Q: The target is a zinc finger protein from Saccharopolyspora, and the binder is an antibody Fv with a heavy chain (HC) and a light chain (LC).
Target sequence: MRETVYWLVGPGAKVRHAVEFAPGTFPGGQLLPTVCHRWIKVPFAGRGAAIDAITDRCHDCTDSVRPHQPCEVTWNA
Starting design, with residues numbered sequentially along each chain: VH: EVKLLESGPGLVAPSESLSITCTISGFSLTEYVVSWIRQPPGKGLEWLGVIMIRKYKRFNSLFKSRLSITRDNSKSQVFLEMDSLQTDDTAMYYCAKAHENQPIAYWGQGTSVTVSS VL: EIVMTQSPKFMSTSIGDRVNITCKATQNVGESLTWYQQKPGQSPQALIFLRANRHTGVPARFTGSGSGTDFTLTINNVKSEDLADYFCLQHNSITDTFGSGTKLEIK

The predicted pose of the binder on its target:
Amino acid sequence: MRETVYWLVGPGAKVRHAVEFAPGTFPGGQLLPTVCHRWIKVPFAGRGAAIDAITDRCHDCTDSVRPHQPCEVTWNA
Amino acid sequence: EVKLLESGPGLVAPSESLSITCTISGFSLTEYVVSWIRQPPGKGLEWLGVIMIRKYKRFNSLFKSRLSITRDNSKSQVFLEMDSLQTDDTAMYYCAKAHENQPIAYWGQGTSVTVSS
Amino acid sequence: EIVMTQSPKFMSTSIGDRVNITCKATQNVGESLTWYQQKPGQSPQALIFLRANRHTGVPARFTGSGSGTDFTLTINNVKSEDLADYFCLQHNSITDTFGSGTKLEIK
Repeated sequence: MRETVYWLVGPGAKVRHAVEFAPGTFPGGQLLPTVCHRWIKVPFAGRGAAIDAITDRCHDCTDSVRPHQPCEVTWNA
Repeated sequence: EVKLLESGPGLVAPSESLSITCTISGFSLTEYVVSWIRQPPGKGLEWLGVIMIRKYKRFNSLFKSRLSITRDNSKSQVFLEMDSLQTDDTAMYYCAKAHENQPIAYWGQGTSVTVSS
Repeated sequence: EIVMTQSPKFMSTSIGDRVNITCKATQNVGESLTWYQQKPGQSPQALIFLRANRHTGVPARFTGSGSGTDFTLTINNVKSEDLADYFCLQHNSITDTFGSGTKLEIK
């Protein structure tokens, strides 16, 4: 079965990164490792509209994910 | 209580391979990232690489052709392997756990590896 | 690759002094900088995370400041137990990079 990655934008970021944790696993502000090894913060609740509009993806995360072809979900928590 | 314990061969001949086991307790490898770091005698710290909670890994580019990091979740163990050792690979080797907002937060005690004939 | 350069390499100071140790990054690392203390014969221990937050149990006389490319660890009222090596770590890249290290000696 394919594993799932979640595409997350941290506070103040302009691109999404892939993480291996589902929405709701950690509180806002906590650092999570991304599949490209950069650590980004879980966005805080109530910041949705500007963050949800960001669709661009980190190239390093995209390169890491591509060979594995996981299920991909956008994190809009 | 979080603990990490490195176990390695101590002495390795030049051109041979190194295998170090990090045995962890007090946390799950499915939840926390483990990094490998080394410190040559009297020198600074060198980041070697990381294994993430599932399949993703990253390596220091200087070592990536010689390094392998794997794990066995059922045994609570992470493994570092390094090929083609030379005398300048002599170092203390550490594994370390991430915690909250700290990617490298809790360190093992280290295991000394000497590369010598 | 992001290179972290620490200054000074060596520092000799007296009990009660104020010490500044700096790290410079070749690229912007935001606030993603951690400081470690390594006492003689011991493993490194986390001191400051996210440039300015003290790890549990770290005395208030240790403070971190800076952002971007320039970071400072300040030790106020140096004590004999502060004899150690100090390292910074950037974690804003696909690889992590430690600083070159600063050895602090107490006169």
Nothing discussed here has been made or tested in a laboratory; the structures and the effects on binding are all computed predictions. What do HC Glu31Val and LC Ile94Phe do together?

A: This design is predicted to weaken binding, so the starting design remains the working design. HC Glu31, in CDR-H1, only grazes the target's Phe21, while LC Ile94, in CDR-L3, packs against the target's Cys36 and Asp60. The variant can't be placed reliably, so its new contacts are unknown. Phenylalanine may be too bulky for isoleucine's place, but the pair doesn't isolate either replacement.

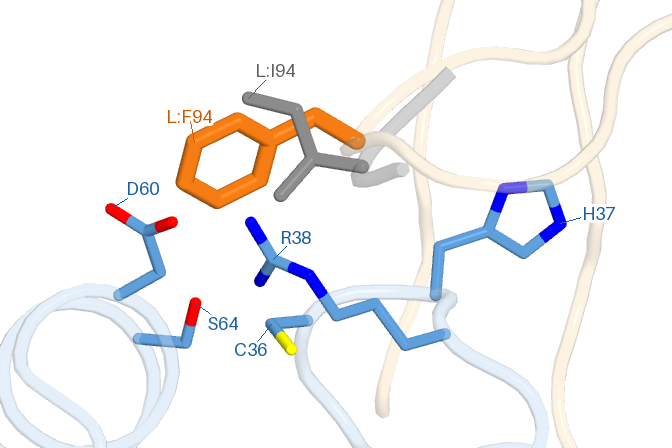
Close-up of LC Ile94Phe, with the old side chain in gray, the new one in orange and the target's Cys36, His37, Arg38, Asp60 and Ser64 in blue. Each close-up shows one of several predicted models, with close polar atoms joined by dashes; the text goes by what most predictions agree on, which may be fewer bonds.

Q: What about HC Val33Tyr, HC Arg54Gln, HC His99Gly and LC Glu31Asp?

A: Together they are predicted to strengthen binding, and all four are carried forward. In CDR-H1, Val33 packs on the target's Pro33 and Trp39; Tyr33 keeps Pro33 and hydrogen-bonds to Glu20, perhaps helped by a hydroxyl that valine lacks. In CDR-H2, Arg54 has a salt bridge to the target's Glu3. Gln54 gives that up but still packs on Glu3 and Glu20, its side chain bonding to Thr4's backbone and its own backbone to Glu20. LC Asp31, in CDR-L1, keeps the salt bridge to the target's Lys41, and HC Gly99, in CDR-H3, adds only a light touch on Trp39. No single replacement can claim the gain.

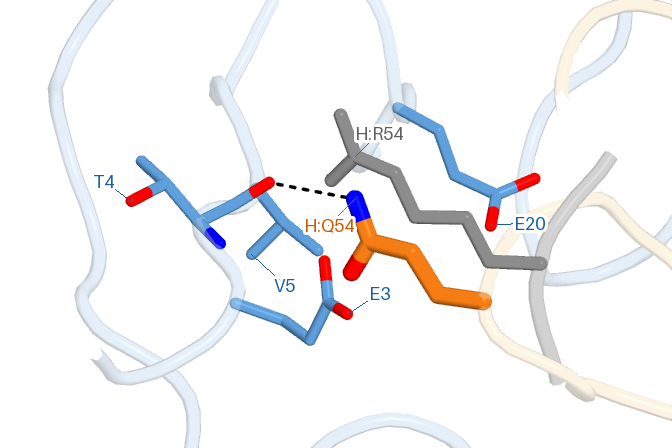
Close-up of HC Arg54Gln beside the target's Glu3, Thr4, Val5 and Glu20.

Q: And HC Ile53Ala with LC Asn92Ser?

A: Binding is again predicted to strengthen, and both replacements join the working design. Ile53, in CDR-H2, packs on the target's Phe21 and bonds to Glu20 through its backbone; Ala53 merely brushes Glu20. LC Ser92, in CDR-L3, makes as little contact as Asn92 did. Meanwhile HC Tyr33 exchanges its hydrogen bond to Glu20 for one to Trp39, and packs there too. The smaller alanine may leave its neighbors more freedom to settle, though the contacts alone don't account for the gain.

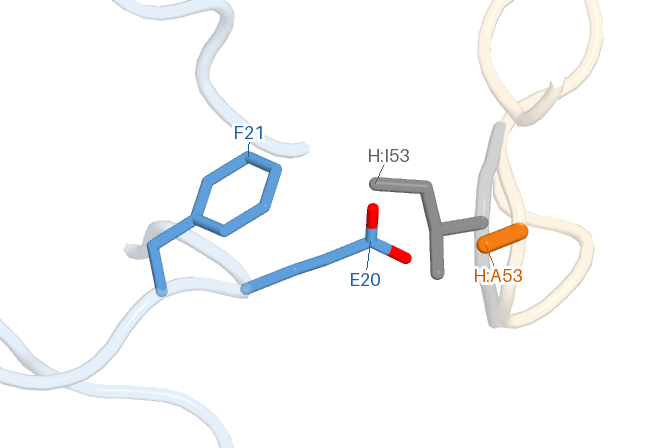
Close-up of HC Ile53Ala beside the target's Glu20 and Phe21.

Q: What follows from HC Gln54Asn, LC Leu50Tyr, LC His91Tyr and LC Ser93Glu?

A: A large loss: the design is predicted to weaken binding sharply, and the working design is unchanged. Gln54 holds the target's Glu3, Thr4 and Glu20, and LC Leu50, in CDR-L2, packs on Leu31. LC His91 and Ser93, in CDR-L3, touch the target only lightly. With no dependable pose, the new contacts can't be read. Asparagine is shorter than glutamine and might not reach the same partners, but four replacements are tangled together here.

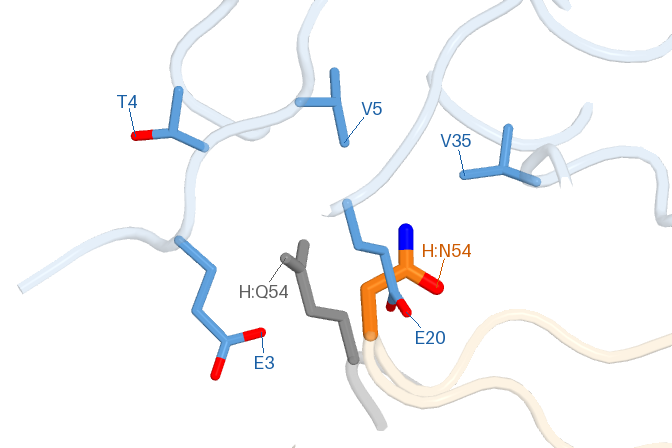
Close-up of HC Gln54Asn, laid onto the earlier design's pose, with the target's Glu3, Thr4, Val5, Glu20 and Val35.

Q: How do HC Tyr33Phe, HC Tyr56Gln, HC Pro103Leu and LC Ser93Asp fare?

A: They are predicted to weaken binding greatly, and none is kept. Tyr33 packs on the target's Pro33 and Trp39 and hydrogen-bonds to Trp39. Tyr56, in CDR-H2, lies against Val5, Val35, Ser64, Val65 and His68, while Pro103, in CDR-H3, packs on Trp39. The model finds no trustworthy placement for the variant. One plausible factor is that glutamine lacks the aromatic ring Tyr56 lays across this patch.

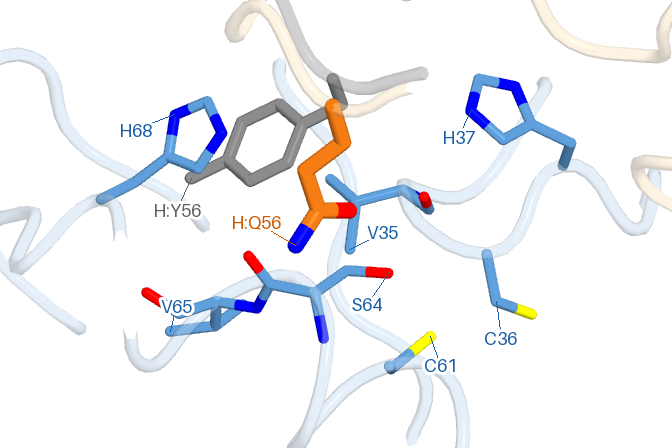
Close-up of HC Tyr56Gln, laid onto the earlier design's pose, with the target's Val35, Cys36, His37, Cys61, Ser64, Val65 and His68.

Q: What do HC Gln102Leu and HC Pro103Phe do in CDR-H3?

A: The pair is predicted to weaken binding by a wide margin, so the working design stands. Leu102 grazes the target's Trp39 just as Gln102 did. Phe103 extends proline's packing on Trp39 to Pro33, His37 and Arg38, yet Tyr33 loses its contacts with Trp39 and Met52 its packing on Thr34. The larger side chain may crowd its neighbors; extra contact at one position doesn't guarantee a better interface.

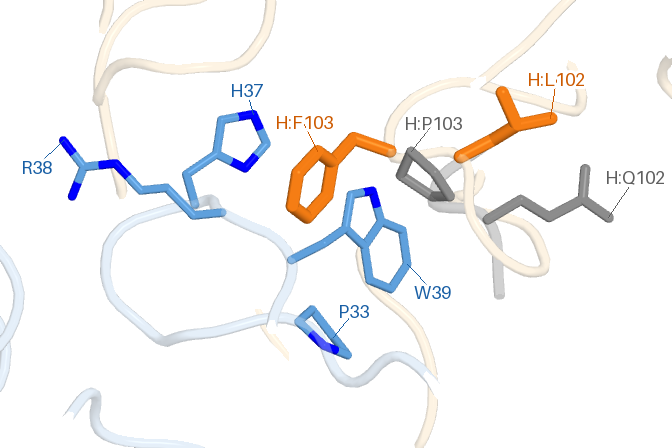
Close-up of HC Pro103Phe and HC Gln102Leu beside the target's Pro33, His37, Arg38 and Trp39.

Q: What if the changes are HC Pro103Ile, LC Leu50Asp, LC His91Phe and LC Ser93Arg?

A: Binding is predicted to weaken severely, and these replacements are dropped. Ile103 still packs on the target's Trp39, and Phe91 packs on Leu31 and Trp39. Asp50 trades leucine's packing on Leu31 for a salt bridge to Lys41, while Arg93 barely meets His37. The binder also shifts on the target, and Tyr33 loses its hydrogen bond to Trp39. Arg93 may be unwelcome for placing positive charge near the target's Arg38, but the group leaves the cause open.

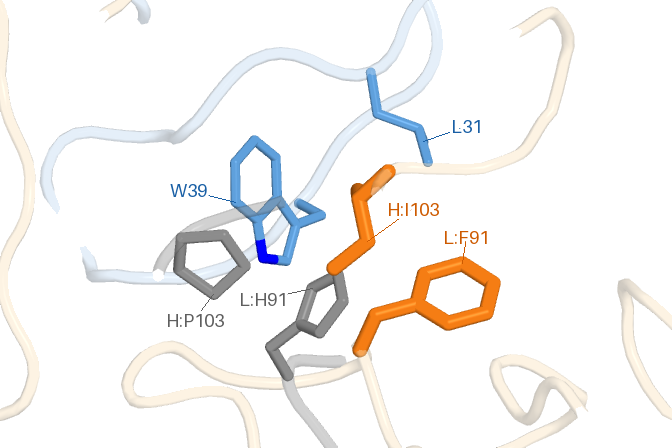
Close-up of LC His91Phe and HC Pro103Ile beside the target's Leu31 and Trp39.

Q: Now HC Gln54Tyr and HC Lys57Thr, both in CDR-H2?

A: This design is predicted to weaken binding, though less drastically than the previous one, and it isn't adopted. Tyr54 still packs on the target's Glu3 and Glu20 and bonds to Glu20 through both its backbone and its side chain. What disappears is glutamine's bond to Thr4's backbone, a possible reason for the loss. Residue 57 makes no steady contact before or after.

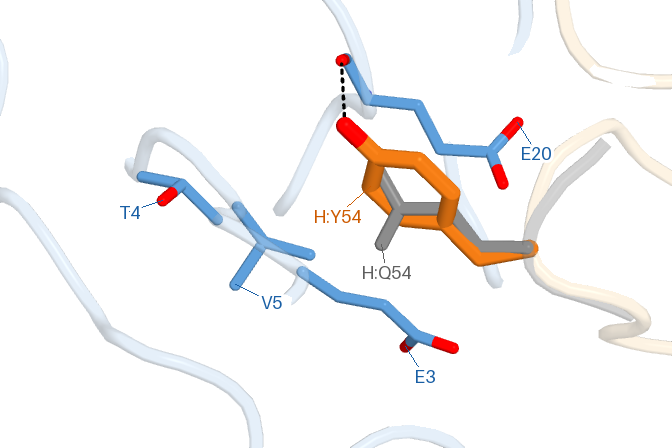
Close-up of HC Gln54Tyr beside the target's Glu3, Thr4, Val5 and Glu20.

Q: What is the effect of HC Met52Asp, HC Gln54Tyr, HC Lys55Arg and HC Ala98Tyr?

A: They are predicted to weaken binding heavily, leaving the working design in place. Met52, in CDR-H2, packs on the target's Thr34, Val35 and His37, and Ala98, in CDR-H3, on Trp39; Lys55 only skims His68. The variant's pose is too uncertain to show what replaces these contacts. Aspartate probably suits the Met52 site poorly, since it puts a charge where a greasy side chain packs on valine.

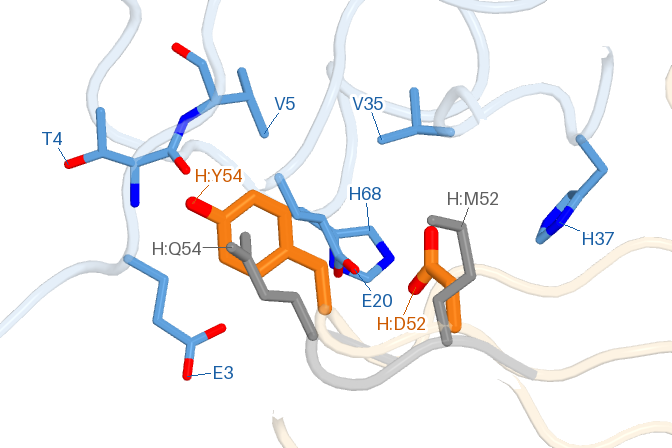
Close-up of HC Gln54Tyr and HC Met52Asp, laid onto the earlier design's pose, with the target's Glu3, Thr4, Val5, Glu20, Val35, His37 and His68.

Q: And HC Tyr56Leu with HC Asn101Val?

A: Predicted binding drops steeply, and neither replacement is retained. Tyr56 covers the target's patch from Val5 to His68, while Asn101, in CDR-H3, packs on Leu31 and hydrogen-bonds to its backbone through the side chain. Valine can't make that side-chain bond, which may contribute. No reliable pose emerges, and the two effects can't be separated.

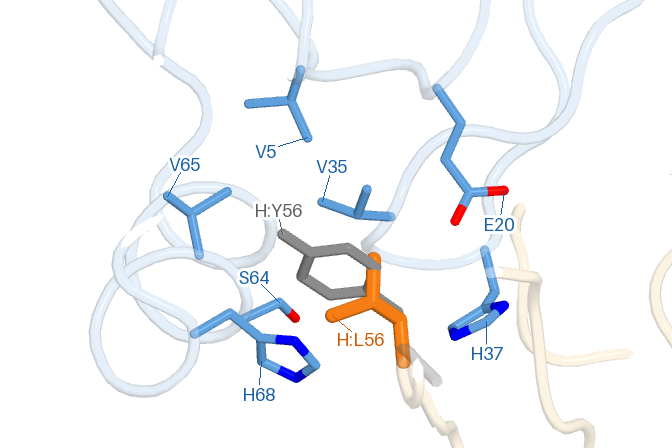
Close-up of HC Tyr56Leu, laid onto the earlier design's pose, with the target's Val5, Glu20, Val35, His37, Ser64, Val65 and His68.

Q: What happens with HC Gln54Asn, HC Arg58Ser, HC Asn101Trp and HC Pro103Leu?

A: The combination is predicted to weaken binding strongly and goes no further. Asn54 packs on the target's Glu3 and Glu20 and bonds to Glu20, but loses Thr4. Ser58 still packs on His37, as Arg58 does, and Leu103 on Trp39. Trp101 keeps its packing on Leu31 but not the side-chain bond to that residue's backbone. The binder shifts, and Tyr33 lets go of Trp39. Tryptophan's bulk could be disruptive, though nothing here isolates it.

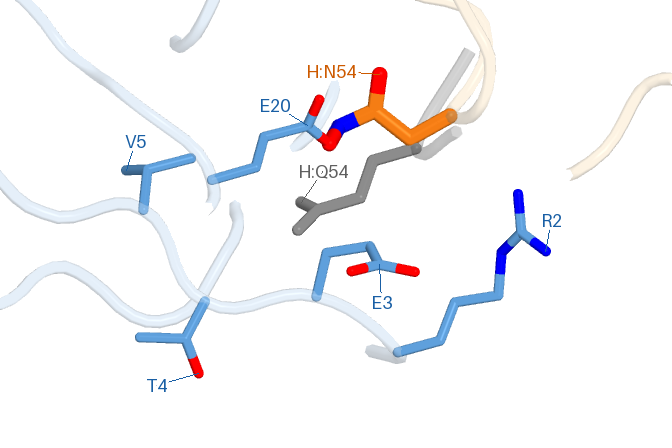
Close-up of HC Gln54Asn beside the target's Arg2, Glu3, Thr4, Val5 and Glu20.

Q: How about HC Arg58Glu and HC Asn101Leu?

A: A marked loss is predicted, and the working design holds. Arg58, in CDR-H2, packs on the target's His37, and Asn101 anchors to Leu31. Like valine, leucine has no side-chain group to hydrogen-bond to Leu31's backbone, a likely handicap. The glutamate also reverses a charge, and the unsettled pose doesn't show which change matters more.

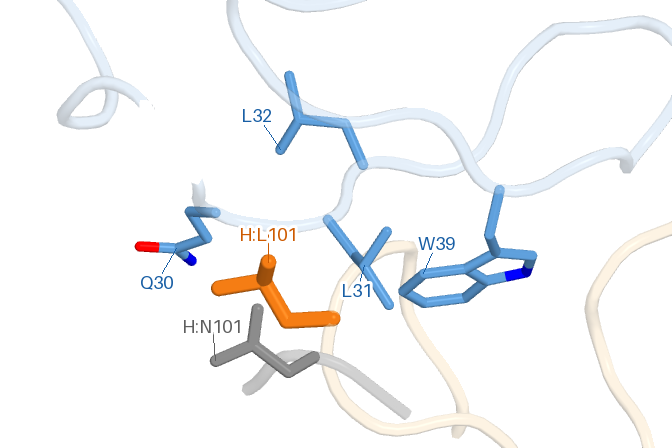
Close-up of HC Asn101Leu, laid onto the earlier design's pose, with the target's Gln30, Leu31, Leu32 and Trp39.

Q: What do HC Met52Phe, HC Ala53Pro, LC Leu50Asn and LC Ile94Leu bring?

A: They are predicted to weaken binding considerably, and all four are set aside. Met52 packs on the target's Thr34, Val35 and His37, LC Leu50 on Leu31, and LC Ile94 on Cys36, Arg38 and Asp60; Ala53 hardly meets Glu20. The variant can't be positioned with confidence. Polar asparagine is probably a poor match for Leu31, but it is one change among four.

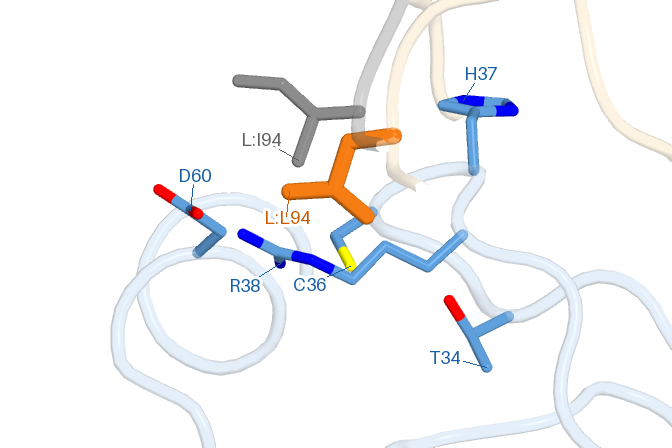
Close-up of LC Ile94Leu, laid onto the earlier design's pose, with the target's Thr34, Cys36, His37, Arg38 and Asp60.

Q: And HC Lys55Arg with HC Arg58Gly?

A: Here too binding is predicted to weaken greatly, so nothing is carried forward. Lys55 has only a faint contact with the target's His68, and arginine keeps its positive charge. Arg58 packs on His37; glycine has no side chain to do so, which may be the costlier change. Without a dependable pose, that remains a guess.

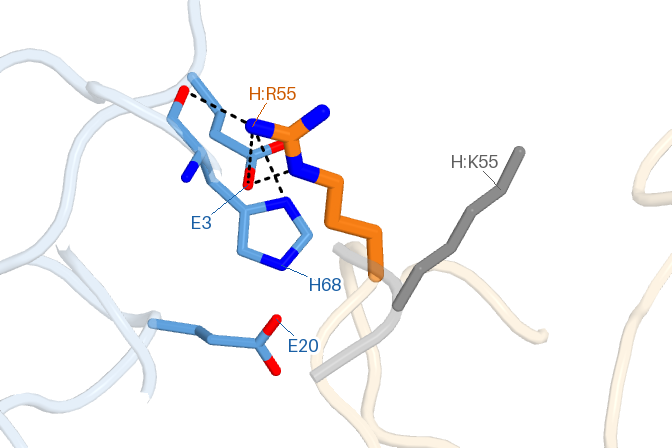
Close-up of HC Lys55Arg beside the target's Glu3, Glu20 and His68.

Q: What do HC Tyr32Asn and LC Ser32Ile do?

A: They are predicted to strengthen binding, and both enter the working design. HC residue 32, in CDR-H1, has no steady contact with the target either way. LC Ser32, in CDR-L1, barely meets the target's Leu31 and Trp39, whereas Ile32 packs on both, a natural fit for a greasy side chain. LC His91 also gains a backbone-to-backbone hydrogen bond with Trp39, while HC Tyr33 loses its own bond there. The contacts point to Ile32, but the pair doesn't prove it.

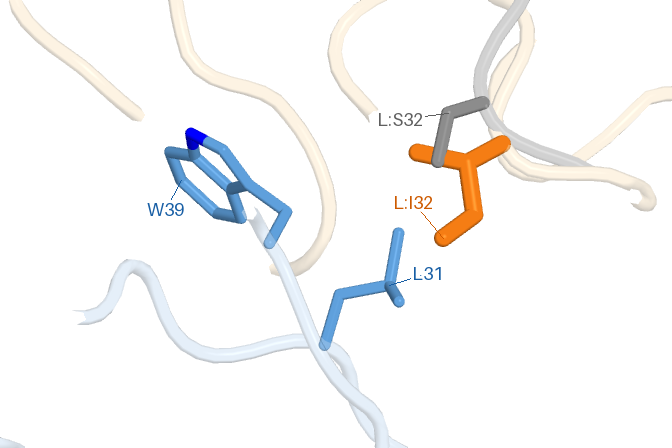
Close-up of LC Ser32Ile beside the target's Leu31 and Trp39.

Q: What about HC Glu31Val, HC Tyr56Gln, LC Ser93Asp and LC Asp96Asn?

A: The design is predicted to weaken binding profoundly, and the working design is kept. Gln56 makes only passing contact with the target's Val35, Ser64 and His68, where Tyr56 packs firmly. LC Asn96, in CDR-L3, loses aspartate's hydrogen bond to His37, and HC Val31 barely touches Arg2. LC Asp93 gains a salt bridge to Arg38, which doesn't rescue the group. The lost aromatic packing at 56 may weigh heavily.

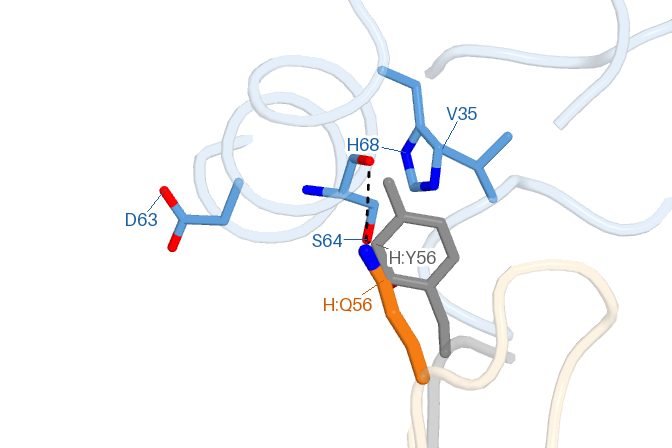
Close-up of HC Tyr56Gln, with the old binder laid onto the new pose, beside the target's Val35, Asp63, Ser64 and His68.

Q: And HC Arg58Val with LC Ile94Thr?

A: Predicted binding is essentially unchanged, so the working design stays as it is. Val58 gives up arginine's side-chain bond to the backbone of the target's Cys36 but still packs on Cys36 and His37. LC Thr94 keeps isoleucine's packing on Cys36, Arg38 and Asp60. That preserved packing may be why little changes.

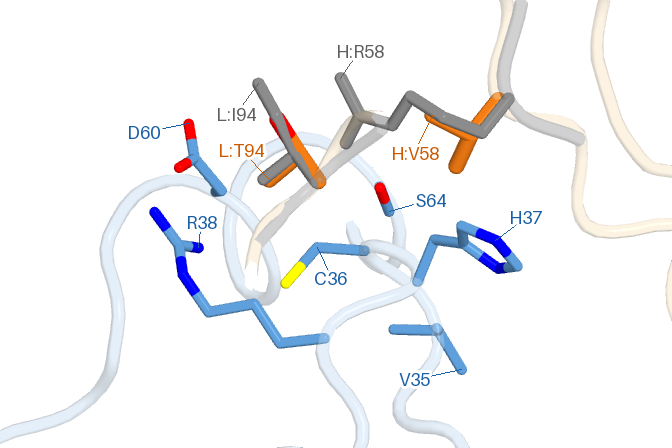
Close-up of LC Ile94Thr and HC Arg58Val beside the target's Val35, Cys36, His37, Arg38, Asp60 and Ser64.

Q: Which design is the overall best?

A: It is the one carrying HC Tyr32Asn, Val33Tyr, Ile53Ala, Arg54Gln and His99Gly, with LC Glu31Asp, Ser32Ile and Asn92Ser. It is predicted to bind far more strongly than the starting design.
Final design: VH: EVKLLESGPGLVAPSESLSITCTISGFSLTENYVSWIRQPPGKGLEWLGVIMAQKYKRFNSLFKSRLSITRDNSKSQVFLEMDSLQTDDTAMYYCAKAGENQPIAYWGQGTSVTVSS VL: EIVMTQSPKFMSTSIGDRVNITCKATQNVGDILTWYQQKPGQSPQALIFLRANRHTGVPARFTGSGSGTDFTLTINNVKSEDLADYFCLQHSSITDTFGSGTKLEIK

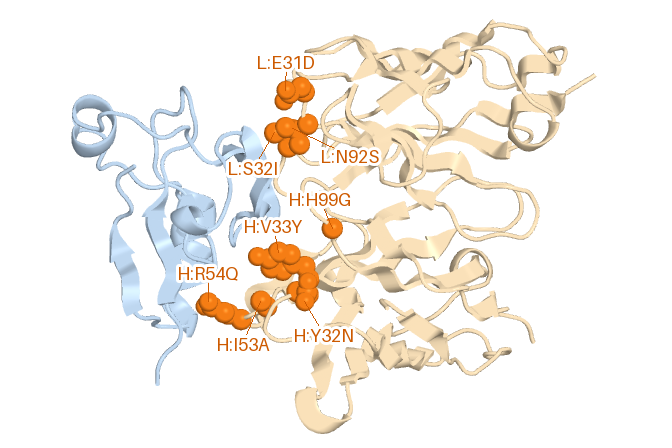
The whole final complex, with the target in pale blue, the binder in pale orange and the side chains that differ from the start as orange spheres.

Q: What does this target want from a binder?

A: The predictions favor an aromatic HC Tyr56 across the target's Val5, Val35, Ser64 and His68, and HC Gln54 beside Glu3, Thr4 and Glu20. Asparagine and tyrosine at 54 appear only in weaker designs. HC Asn101 should keep its side-chain bond to Leu31's backbone, and compact HC Pro103 its place on Trp39; every larger side chain tried at either position comes with a loss. Greasy side chains suit HC 52, LC 50 and LC 32, near Val35, Leu31 and Trp39. An acidic residue at LC 31 pairs with Lys41, and LC Asp96 bonds to His37.

HC 58 and LC 94 look more forgiving: valine and threonine together change little, although other replacements there occur in losing designs. Best avoided are charge at HC 52, loss of the ring at HC 56 and polar replacements at LC 50. Most of these lessons come from grouped replacements, so they are leanings rather than proof.